Biochemist: An arginine stands on a helix of this target, a charged side chain among valine, leucine and isoleucine neighbours. The protein is an N-acetyltransferase from Persicobacter, possibly just one domain of it, and the binder is a nanobody.

The target sequence: MMEKRKIEQIHPVLCHRIRQQVMWPDQPLSFVQLDQDEEGIHHGYYTEDKLVGVLSWFFEDGKAQFRKFAVLPEFQSKGIGTELLTYGLDEMRRLSVKQVWCNARIEKSDFYTRFGLERTTERFQRKGKEYVIMRMNLT

The starting nanobody: QVQLQESGGGLVQAGGSLRLSCAASGSISDSAVMGWYRQAPGKQREFVAISEDGRTGYAGSVKGRFTISRDNAKNTVYLQMNSLEPEDTAVYYCNVFYDLRAYWGQGTQVTVSA

This is the structural model for those sequences.
């Protein structure tokens, strides 16, 4: 009936579990760890006390990059990704971040345009996937 | 189901120390992550410290002052809090993360007077 849900800052160890399961299920946990994880801000989406989605933010020169945006497959297409990114963007505005950006997989980049991110001309391949850099200035 | 019982909170003057304990009952595996969070009035609950077999992590605001330790045989996690500051005043919650689920204790009040 009523579903308890909460978004909160979490430790990156919890993000690794979701990153592996969603993005790289055949790779060890070390494959989904980022060198800067200890310096980032990590958000977790809980429904009924289960962690079902994660998003990580990293900071340099007044800009914030978000990475490793992942929602468990059985919880996708239910608005969780929208809530999680909206929450994160609100937090970046509160922190006076000037610009947000990400390395978006090309086939998923339309999702980010709905939030105001714009594709740049910068494209690249990494670990067998194609990416475009997307950016949005915050005011 | 996992049941958690915190103890060790109280009132202490700034610069003082407290040691929190949390015993977990119920069935948890070696892969469970144990830790501490805190919530001050009117604020969101925030991460304090985490223990995952052989690894520890701390929030920047407590690093160097707080130490987490874990006794796997007893399913118990401890938080040694030194050099306490008034900003450390909060309800401290024990947390277990197991099978993608978070389990929380009832919390123990820590109050640091100036």
């Amino acid at each position: 009936m009523m579903e308890k849900r909460k978004i909160e800052q979490i430790h990156p160890v919890l993000c690794h579990r979701i990153r592996q399961q969603v993005m790289w299920p055949d790779q060890p946990l070390s494959f989904v760890q980022l060198d800067q994880d200890e310096e980032g801000i990590h958000h977790g989406y809980y429904t009924e006390d289960k962690l079902v989605g994660v998003l990580s933010w990293f900071f340099e020169d007044g800009k914030a990059q978000f990475r490793k945006f992942a929602v468990l497959p059985e919880f996708q297409s239910k608005g969780i990704g929208t809530e999680l990114l909206t929450y994160g963007l609100d937090e970046m505005r509160r922190l006076s971040v000037k610009q947000v950006w990400c390395n978006a997989r090309i086939e998923k980049s339309d999702f980010y345009t709905r939030f105001g991110l714009e594709r740049t001309t910068e494209r690249f391949q990494r670990k067998g996937k194609e990416y475009v850099i997307m950016r949005m200035n915050l005011t | 189901q996992v049941q958690l019982q915190e103890s060790g909170g109280g009132l202490v003057q700034a610069g003082g120390s407290l040691r929190l304990s949390c015993a977990a009952s119920g069935s948890i595996s070696d892969s469970a992550v144990m830790g501490w969070y805190r919530q001050a009035p009117g604020k969101q609950r925030e991460f304090v410290a985490i223990s995952e077999d052989g690894r520890t992590g701390y929030a920047g605001s407590v690093k160097g002052r707080f130490t987490i330790s874990r006794d796997n045989a007893k399913n118990t996690v401890y938080l040694q809090m030194n050099s306490l500051e008034p900003e450390d005043t909060a309800v401290y919650y024990c947390n277990v993360f197991y099978d993608l689920r978070a389990y929380w204790g009832q919390g123990t009040q820590v109050t640091v007077s100036a």

Structural biologist: Every structure and binding effect here is a computed prediction, not a measurement. Numbering runs sequentially along each chain, with no antibody scheme. Substitutions are always in the nanobody, and each mutant is compared with the template, the best design so far.

Biochemist: Is predicted binding impaired by Arg55→Lys?

Structural biologist: No, it's preserved. This CDR2 swap keeps the positive charge, but neither the starting nanobody nor the mutant settles into a reliable pose, so there are no contacts to compare. The template stays.

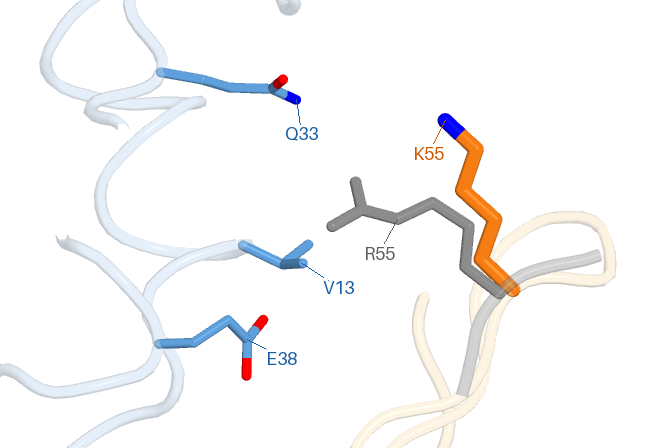
Arg55→Lys near target Val13, Gln33 and Glu38, with the old side chain gray, the new one orange and target residues blue. The close-ups each come from a single predicted structure, whose polar contacts are dashed; some don't hold up in repeat predictions, and the text doesn't count them.

Biochemist: Judge the Glu52→Leu mutant: does predicted binding drop?

Structural biologist: No, it holds steady. Trading a CDR2 acid for a hydrophobic side chain leaves the placement just as uncertain, and the template is unchanged.

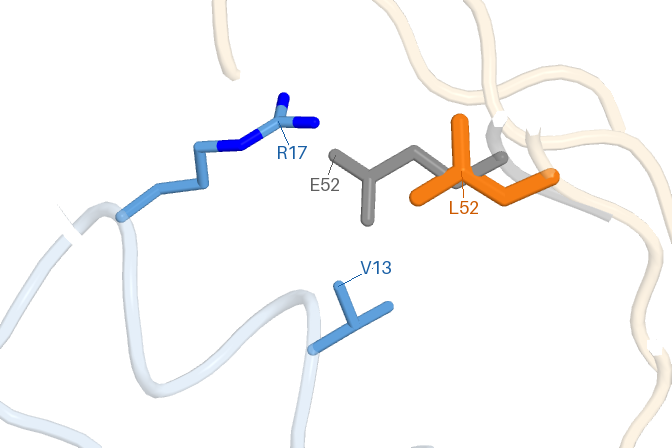
Glu52→Leu with target Val13 and Arg17.

Biochemist: What does Gly57→Tyr do to binding?

Structural biologist: It greatly strengthens predicted binding. A definite pose appears, with the new CDR2 ring lying against the target's His11, in a loop, and Val13, on a helix. Glycine has no side chain to offer, so the ring probably gives the nanobody a foothold. This becomes the template.

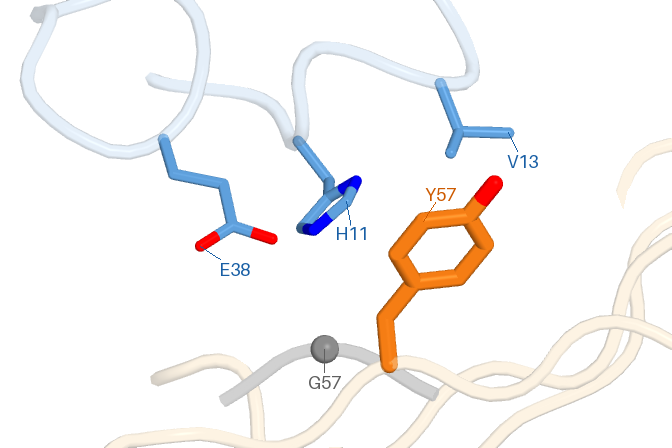
Gly57→Tyr with target His11, Val13 and Glu38.

Biochemist: Indicate whether Asp99→Asn/Arg101→Val/Ala102→Arg raises, lowers or preserves predicted binding.

Structural biologist: Raises it, by a lot. All three are in CDR3. Ala102 touches target Tyr46 and makes a backbone hydrogen bond with target Asp49. Arg102 keeps both, rests against Asp49 and adds salt bridges to the target's Glu8 and Asp49. Val101 gives up the old arginine's hydrogen bond to the target's Glu48 backbone but stays against target Lys50, without bringing a like charge. Position 99 has no lasting contact either way.

Elsewhere, nanobody Val33 and Ile50 gain target Leu14 and Val13 respectively, while nanobody Leu100 leaves Lys50. Better charge matching is a plausible explanation, though no one substitution can take the credit. All three enter the template.

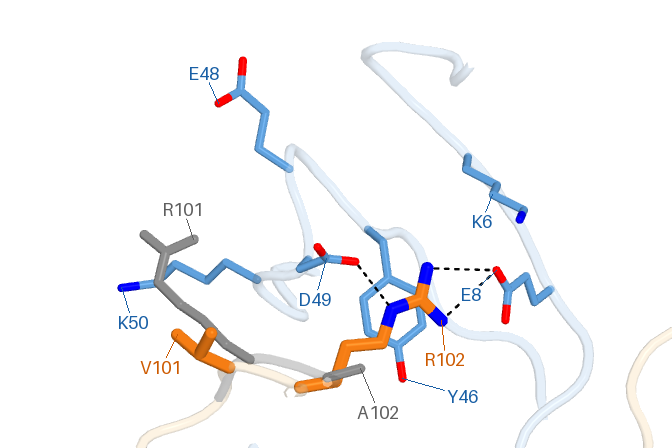
Ala102→Arg and Arg101→Val with target Glu8, Tyr46, Glu48, Asp49 and Lys50.

Biochemist: Is binding impaired by Ser31→Val/Phe97→Tyr/Val101→Ile?

Structural biologist: Yes, severely, in the prediction. Yet Val31 in CDR1 keeps the backbone hydrogen bond to target Arg17. Tyr97 in CDR3 keeps the phenylalanine's contacts with target Leu14 and Leu51 and adds a hydrogen bond to the Leu14 backbone. Ile101 touches target Asp49 as well as Lys50. A hydroxyl among leucines may be costly to bury, but the contacts don't explain the loss. The template stands.

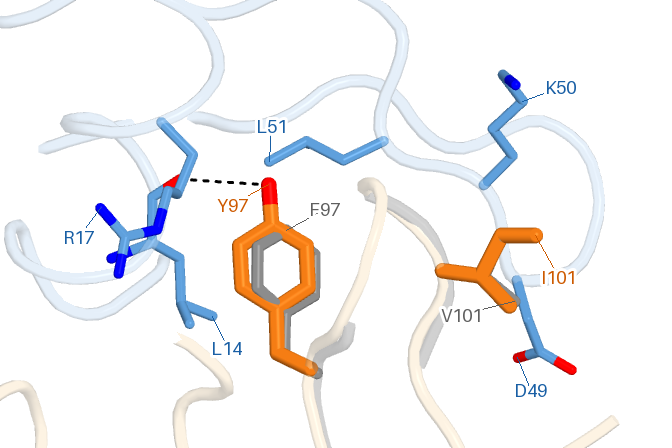
Phe97→Tyr and Val101→Ile with target Leu14, Arg17, Asp49, Lys50 and Leu51.

Biochemist: Judge Tyr57→Gly/Phe97→Ser: does predicted binding drop?

Structural biologist: No, it holds steady. Gly57 only grazes target His11 and loses Val13, while Ser97 only grazes target Leu14 and loses Leu51. Nanobody Ser31 also loses its bond to target Arg17, although nanobody Ile50 gains Leu14. The contacts don't account for such tolerance. Perhaps the remodelled CDR3 now holds the pose without either ring. With no gain, the template keeps both.

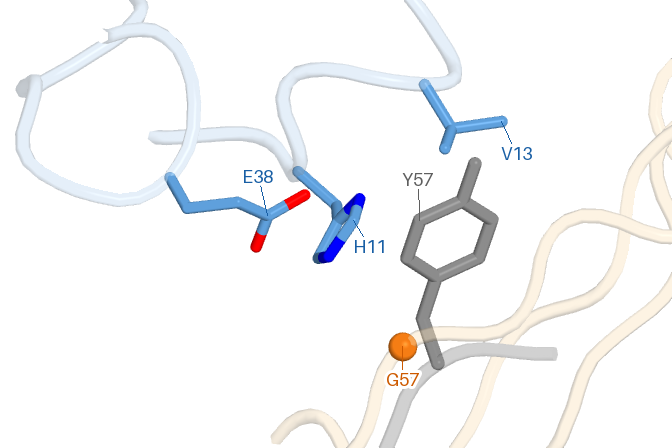
Tyr57→Gly with target His11, Val13 and Glu38.

Biochemist: What does Arg55→Asn/Leu100→Phe/Val101→Tyr do to binding?

Structural biologist: Nothing notable; predicted binding holds steady. Asn55 loses a glancing contact with target Gln33. Leu100 nestles among the target's Arg17, Ile18 and Leu72, its backbone hydrogen-bonded to that of Leu51 on a target strand. Phe100 preserves all this and also reaches target Gln21 and Lys50. Tyr101 lies against Lys50 as valine does. There seems to be room for rings here, but the template doesn't change.

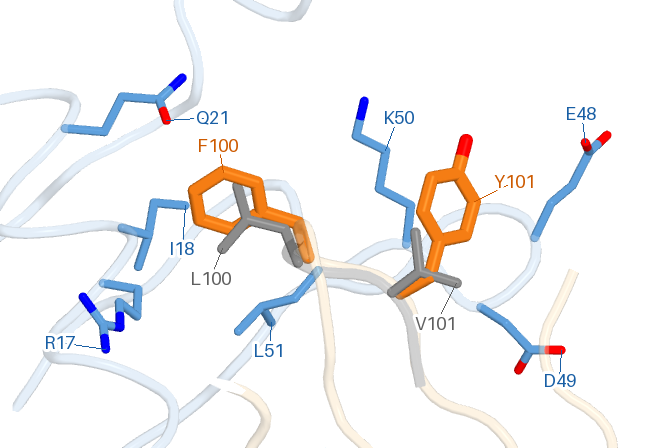
Leu100→Phe and Val101→Tyr with target Arg17, Ile18, Gln21, Lys50 and Leu51.

Biochemist: Indicate whether Glu52→Asp/Arg102→Asn raises, lowers or preserves predicted binding.

Structural biologist: Lowers it. Asp52 retains the glutamate's salt bridge to target Arg17 and its contact with Val13. Asn102 keeps the backbone bond and hydrogen-bonds to target Tyr46, but being neutral it forms no salt bridge with Glu8 or Asp49. Nanobody Ile50 loses Val13, while nanobody Leu100 regains target Lys50. I suspect the missing charge, though this pair doesn't isolate it. Neither is carried forward.

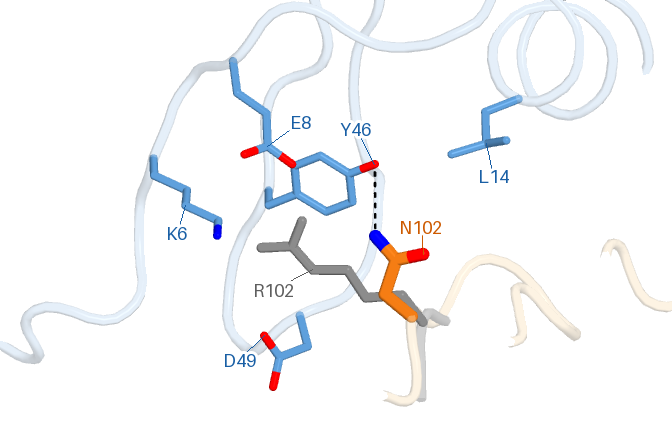
Arg102→Asn with target Lys6, Glu8, Tyr46 and Asp49.

Biochemist: Is binding impaired by Arg102→Lys?

Structural biologist: Yes, predicted binding is heavily impaired. Lysine keeps the backbone bond, the contact with target Tyr46 and the salt bridge to Glu8, but not the bridge to Asp49. Nanobody Val33 and Ile50 also lose target Leu14 and Val13. Arginine's broad guanidinium can probably span both acids where lysine's single amino group cannot. That doesn't explain why this fares worse than the asparagine pair, but charge alone appears insufficient. Arg102 stays.

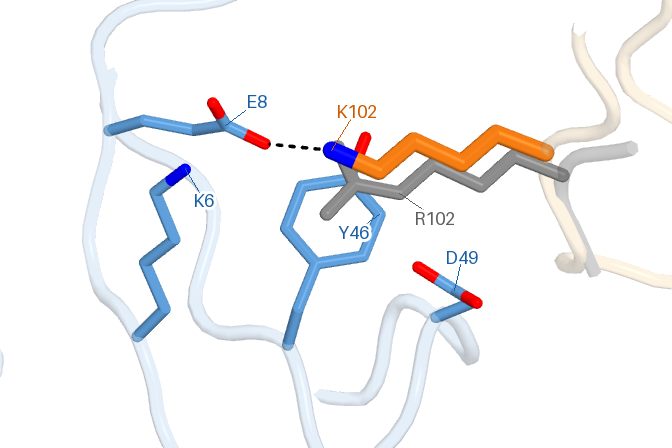
Arg102→Lys with target Lys6, Glu8, Tyr46 and Asp49.

Biochemist: Judge Arg55→Ser/Arg102→Lys: does predicted binding drop?

Structural biologist: Yes, it drops sharply. Ser55 has no stable contact. Lys102 touches target Asp49 but again forms a salt bridge only with Glu8, and here it sits near the like charge of target Lys6. Nanobody Leu100 picks up target Lys50. Lysine alone gives a large loss too, so it is the likely cause. The template stands.

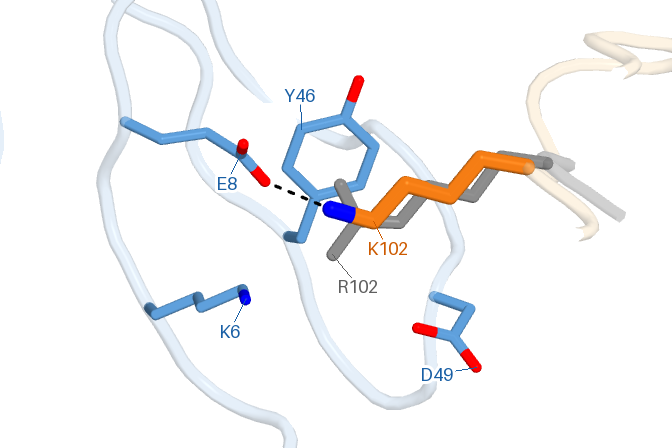
Arg102→Lys with target Lys6, Glu8, Tyr46 and Asp49.

Biochemist: What does Ser31→Tyr do to binding?

Structural biologist: Nothing notable is predicted. The backbone hydrogen bond to target Arg17 gives way to a faint touch, which suggests this CDR1 bond contributes little. The template keeps serine.

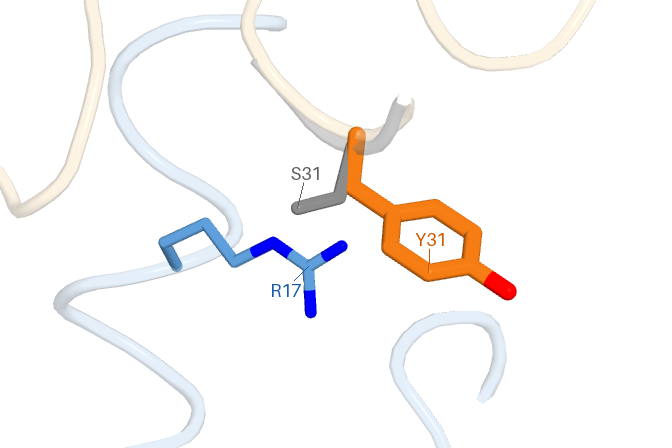
Ser31→Tyr with target Arg17.

Biochemist: Indicate whether Glu52→Gln/Tyr57→Asn raises, lowers or preserves predicted binding.

Structural biologist: Lowers it substantially. Gln52 still touches target Val13 but has no charge to pair with Arg17. Asn57 keeps target His11 and loses Val13, and nanobody Ser31 loses its bond to Arg17. Since another mutant tolerates losing both Tyr57 and that bond, the salt bridge is the stronger suspect, though asparagine could carry its own cost. Neither is kept.

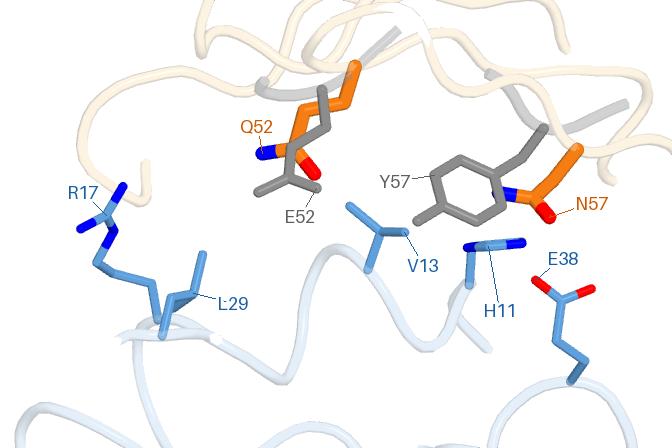
Tyr57→Asn and Glu52→Gln with target His11, Val13 and Arg17.

Biochemist: Is binding impaired by Val33→Phe/Phe97→Gln/Leu100→Val?

Structural biologist: Yes, strongly, by the prediction. Phe33 in CDR1 touches target Val13 and Leu14, as valine does. Gln97 abandons the target's leucines for a hydrogen bond to Tyr46. The shorter Val100 keeps its backbone bond and target Ile18, but trades Arg17 and Leu72 for Lys50 and Leu51.

Nanobody Ile50 shifts from target His11 and Val13 to Leu14, Ser31 loses its bond, and nanobody Trp104 gains one to target Asp49. The hydrophobic surfaces may mesh less well, but the blame can't be divided. The template is unchanged.

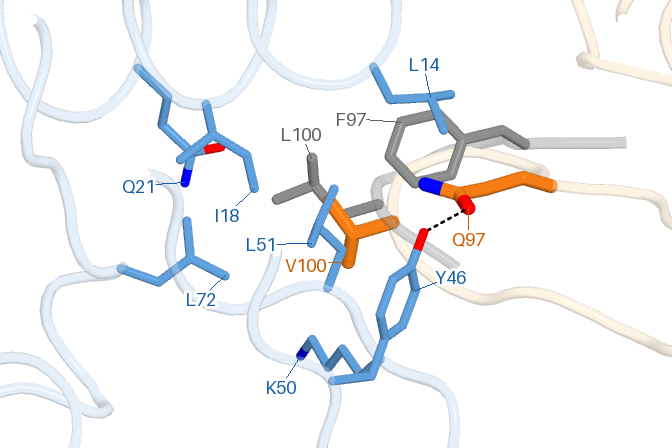
Leu100→Val and Phe97→Gln with target Leu14, Ile18, Tyr46, Lys50, Leu51 and Leu72.

Biochemist: Judge Ser31→Phe/Phe97→Met/Arg102→Ile: does predicted binding drop?

Structural biologist: Yes, steeply, and no dependable pose remains. Isoleucine cannot replace the salt bridges to target Glu8 and Asp49, which fits the other losses at 102. Phe31 and Met97 may also contribute, but there are no new contacts to inspect. The template stays.

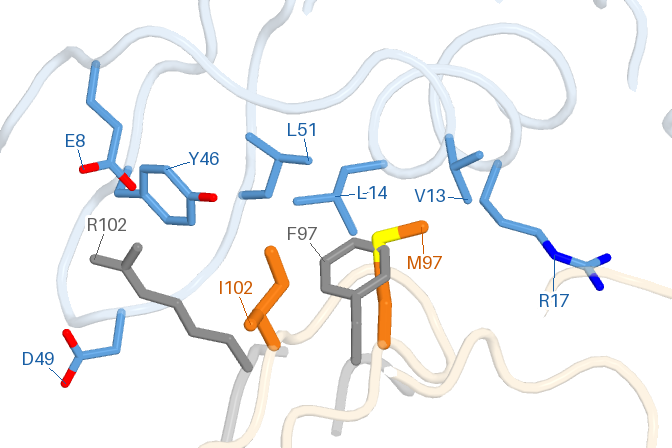
Arg102→Ile and Phe97→Met with target Glu8, Leu14, Tyr46, Asp49 and Leu51.

Biochemist: What does Arg55→Asn do on its own?

Structural biologist: Nothing notable; modelled binding holds steady. Arginine only brushes target Gln33 and asparagine has no persistent partner, so this position seems peripheral. The template keeps Arg55.

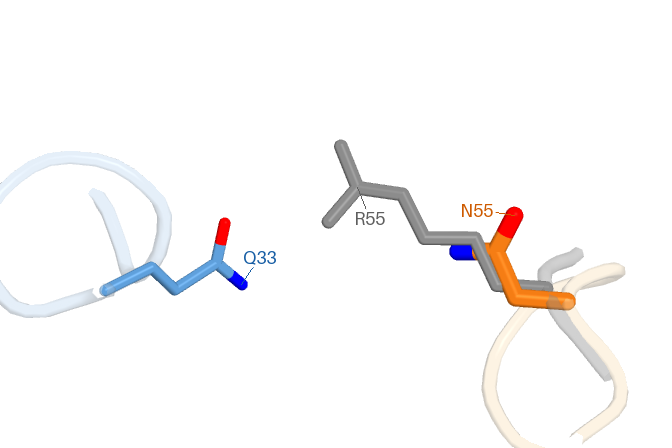
Arg55→Asn with target Gln33.

Biochemist: Indicate whether Glu52→Asp/Thr56→Ala raises, lowers or preserves predicted binding.

Structural biologist: Raises it. The shorter acid keeps target Val13 and the salt bridge to Arg17, while neither threonine nor alanine at 56 holds a contact. The CDR2 loop may sit more comfortably, but the contacts don't explain the gain or say which substitution supplies it. Both enter the template.

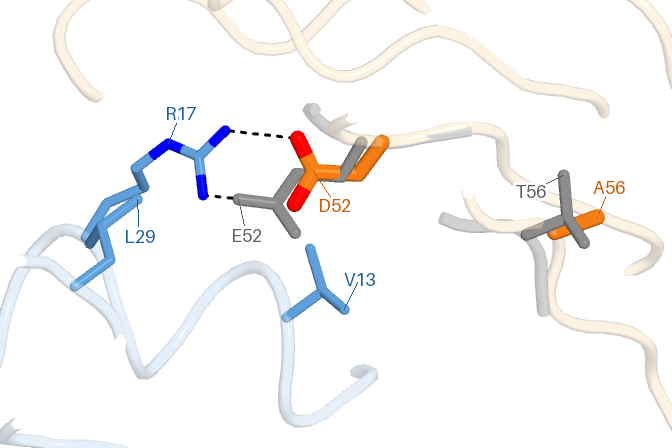
Glu52→Asp and Thr56→Ala with target Val13, Arg17 and Leu29.

Biochemist: Which design is best overall?

Structural biologist: That one, carrying Glu52→Asp/Thr56→Ala/Gly57→Tyr/Asp99→Asn/Arg101→Val/Ala102→Arg. It is predicted to bind far better than the start, with a confidently modelled interface.

Its sequence: QVQLQESGGGLVQAGGSLRLSCAASGSISDSAVMGWYRQAPGKQREFVAISDDGRAYYAGSVKGRFTISRDNAKNTVYLQMNSLEPEDTAVYYCNVFYNLVRYWGQGTQVTVSA

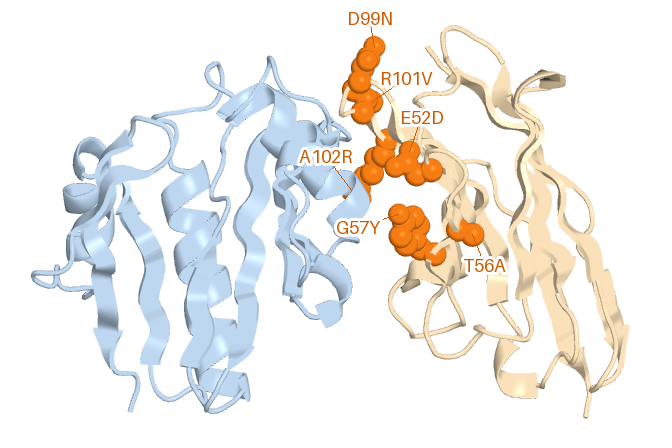
The whole final complex, with the target pale blue, the nanobody pale orange and side chains that differ from the start as orange spheres.

Biochemist: So what does this target want from a binder?

Structural biologist: The predictions favor hydrophobic contact flanked by matched charges. The clearest preference is arginine at nanobody 102, bridging target Glu8 and Asp49, with framework Arg45 also pairing with Glu8. They favor an acid at 52, facing target Arg17. Leucine or phenylalanine suits 100, against target Arg17, Ile18 and Leu72, with its backbone bonded to Leu51. An uncharged valine or tyrosine suits 101, beside target Lys50.

The nanobody's Val33, Phe47, Ile50, Tyr57 and Phe97 together cover the target's His11, Val13, Leu14 and Leu51. Tyr57 helps establish the pose, although the improved template tolerates losing it along with Phe97. Positions 31 and 55 look permissive.

The predictions argue against replacing Arg102, even with lysine. Less certainly, since those substitutions come in combinations, they argue against neutralizing 52 or shortening 100. And extra contacts alone don't signal better predicted binding.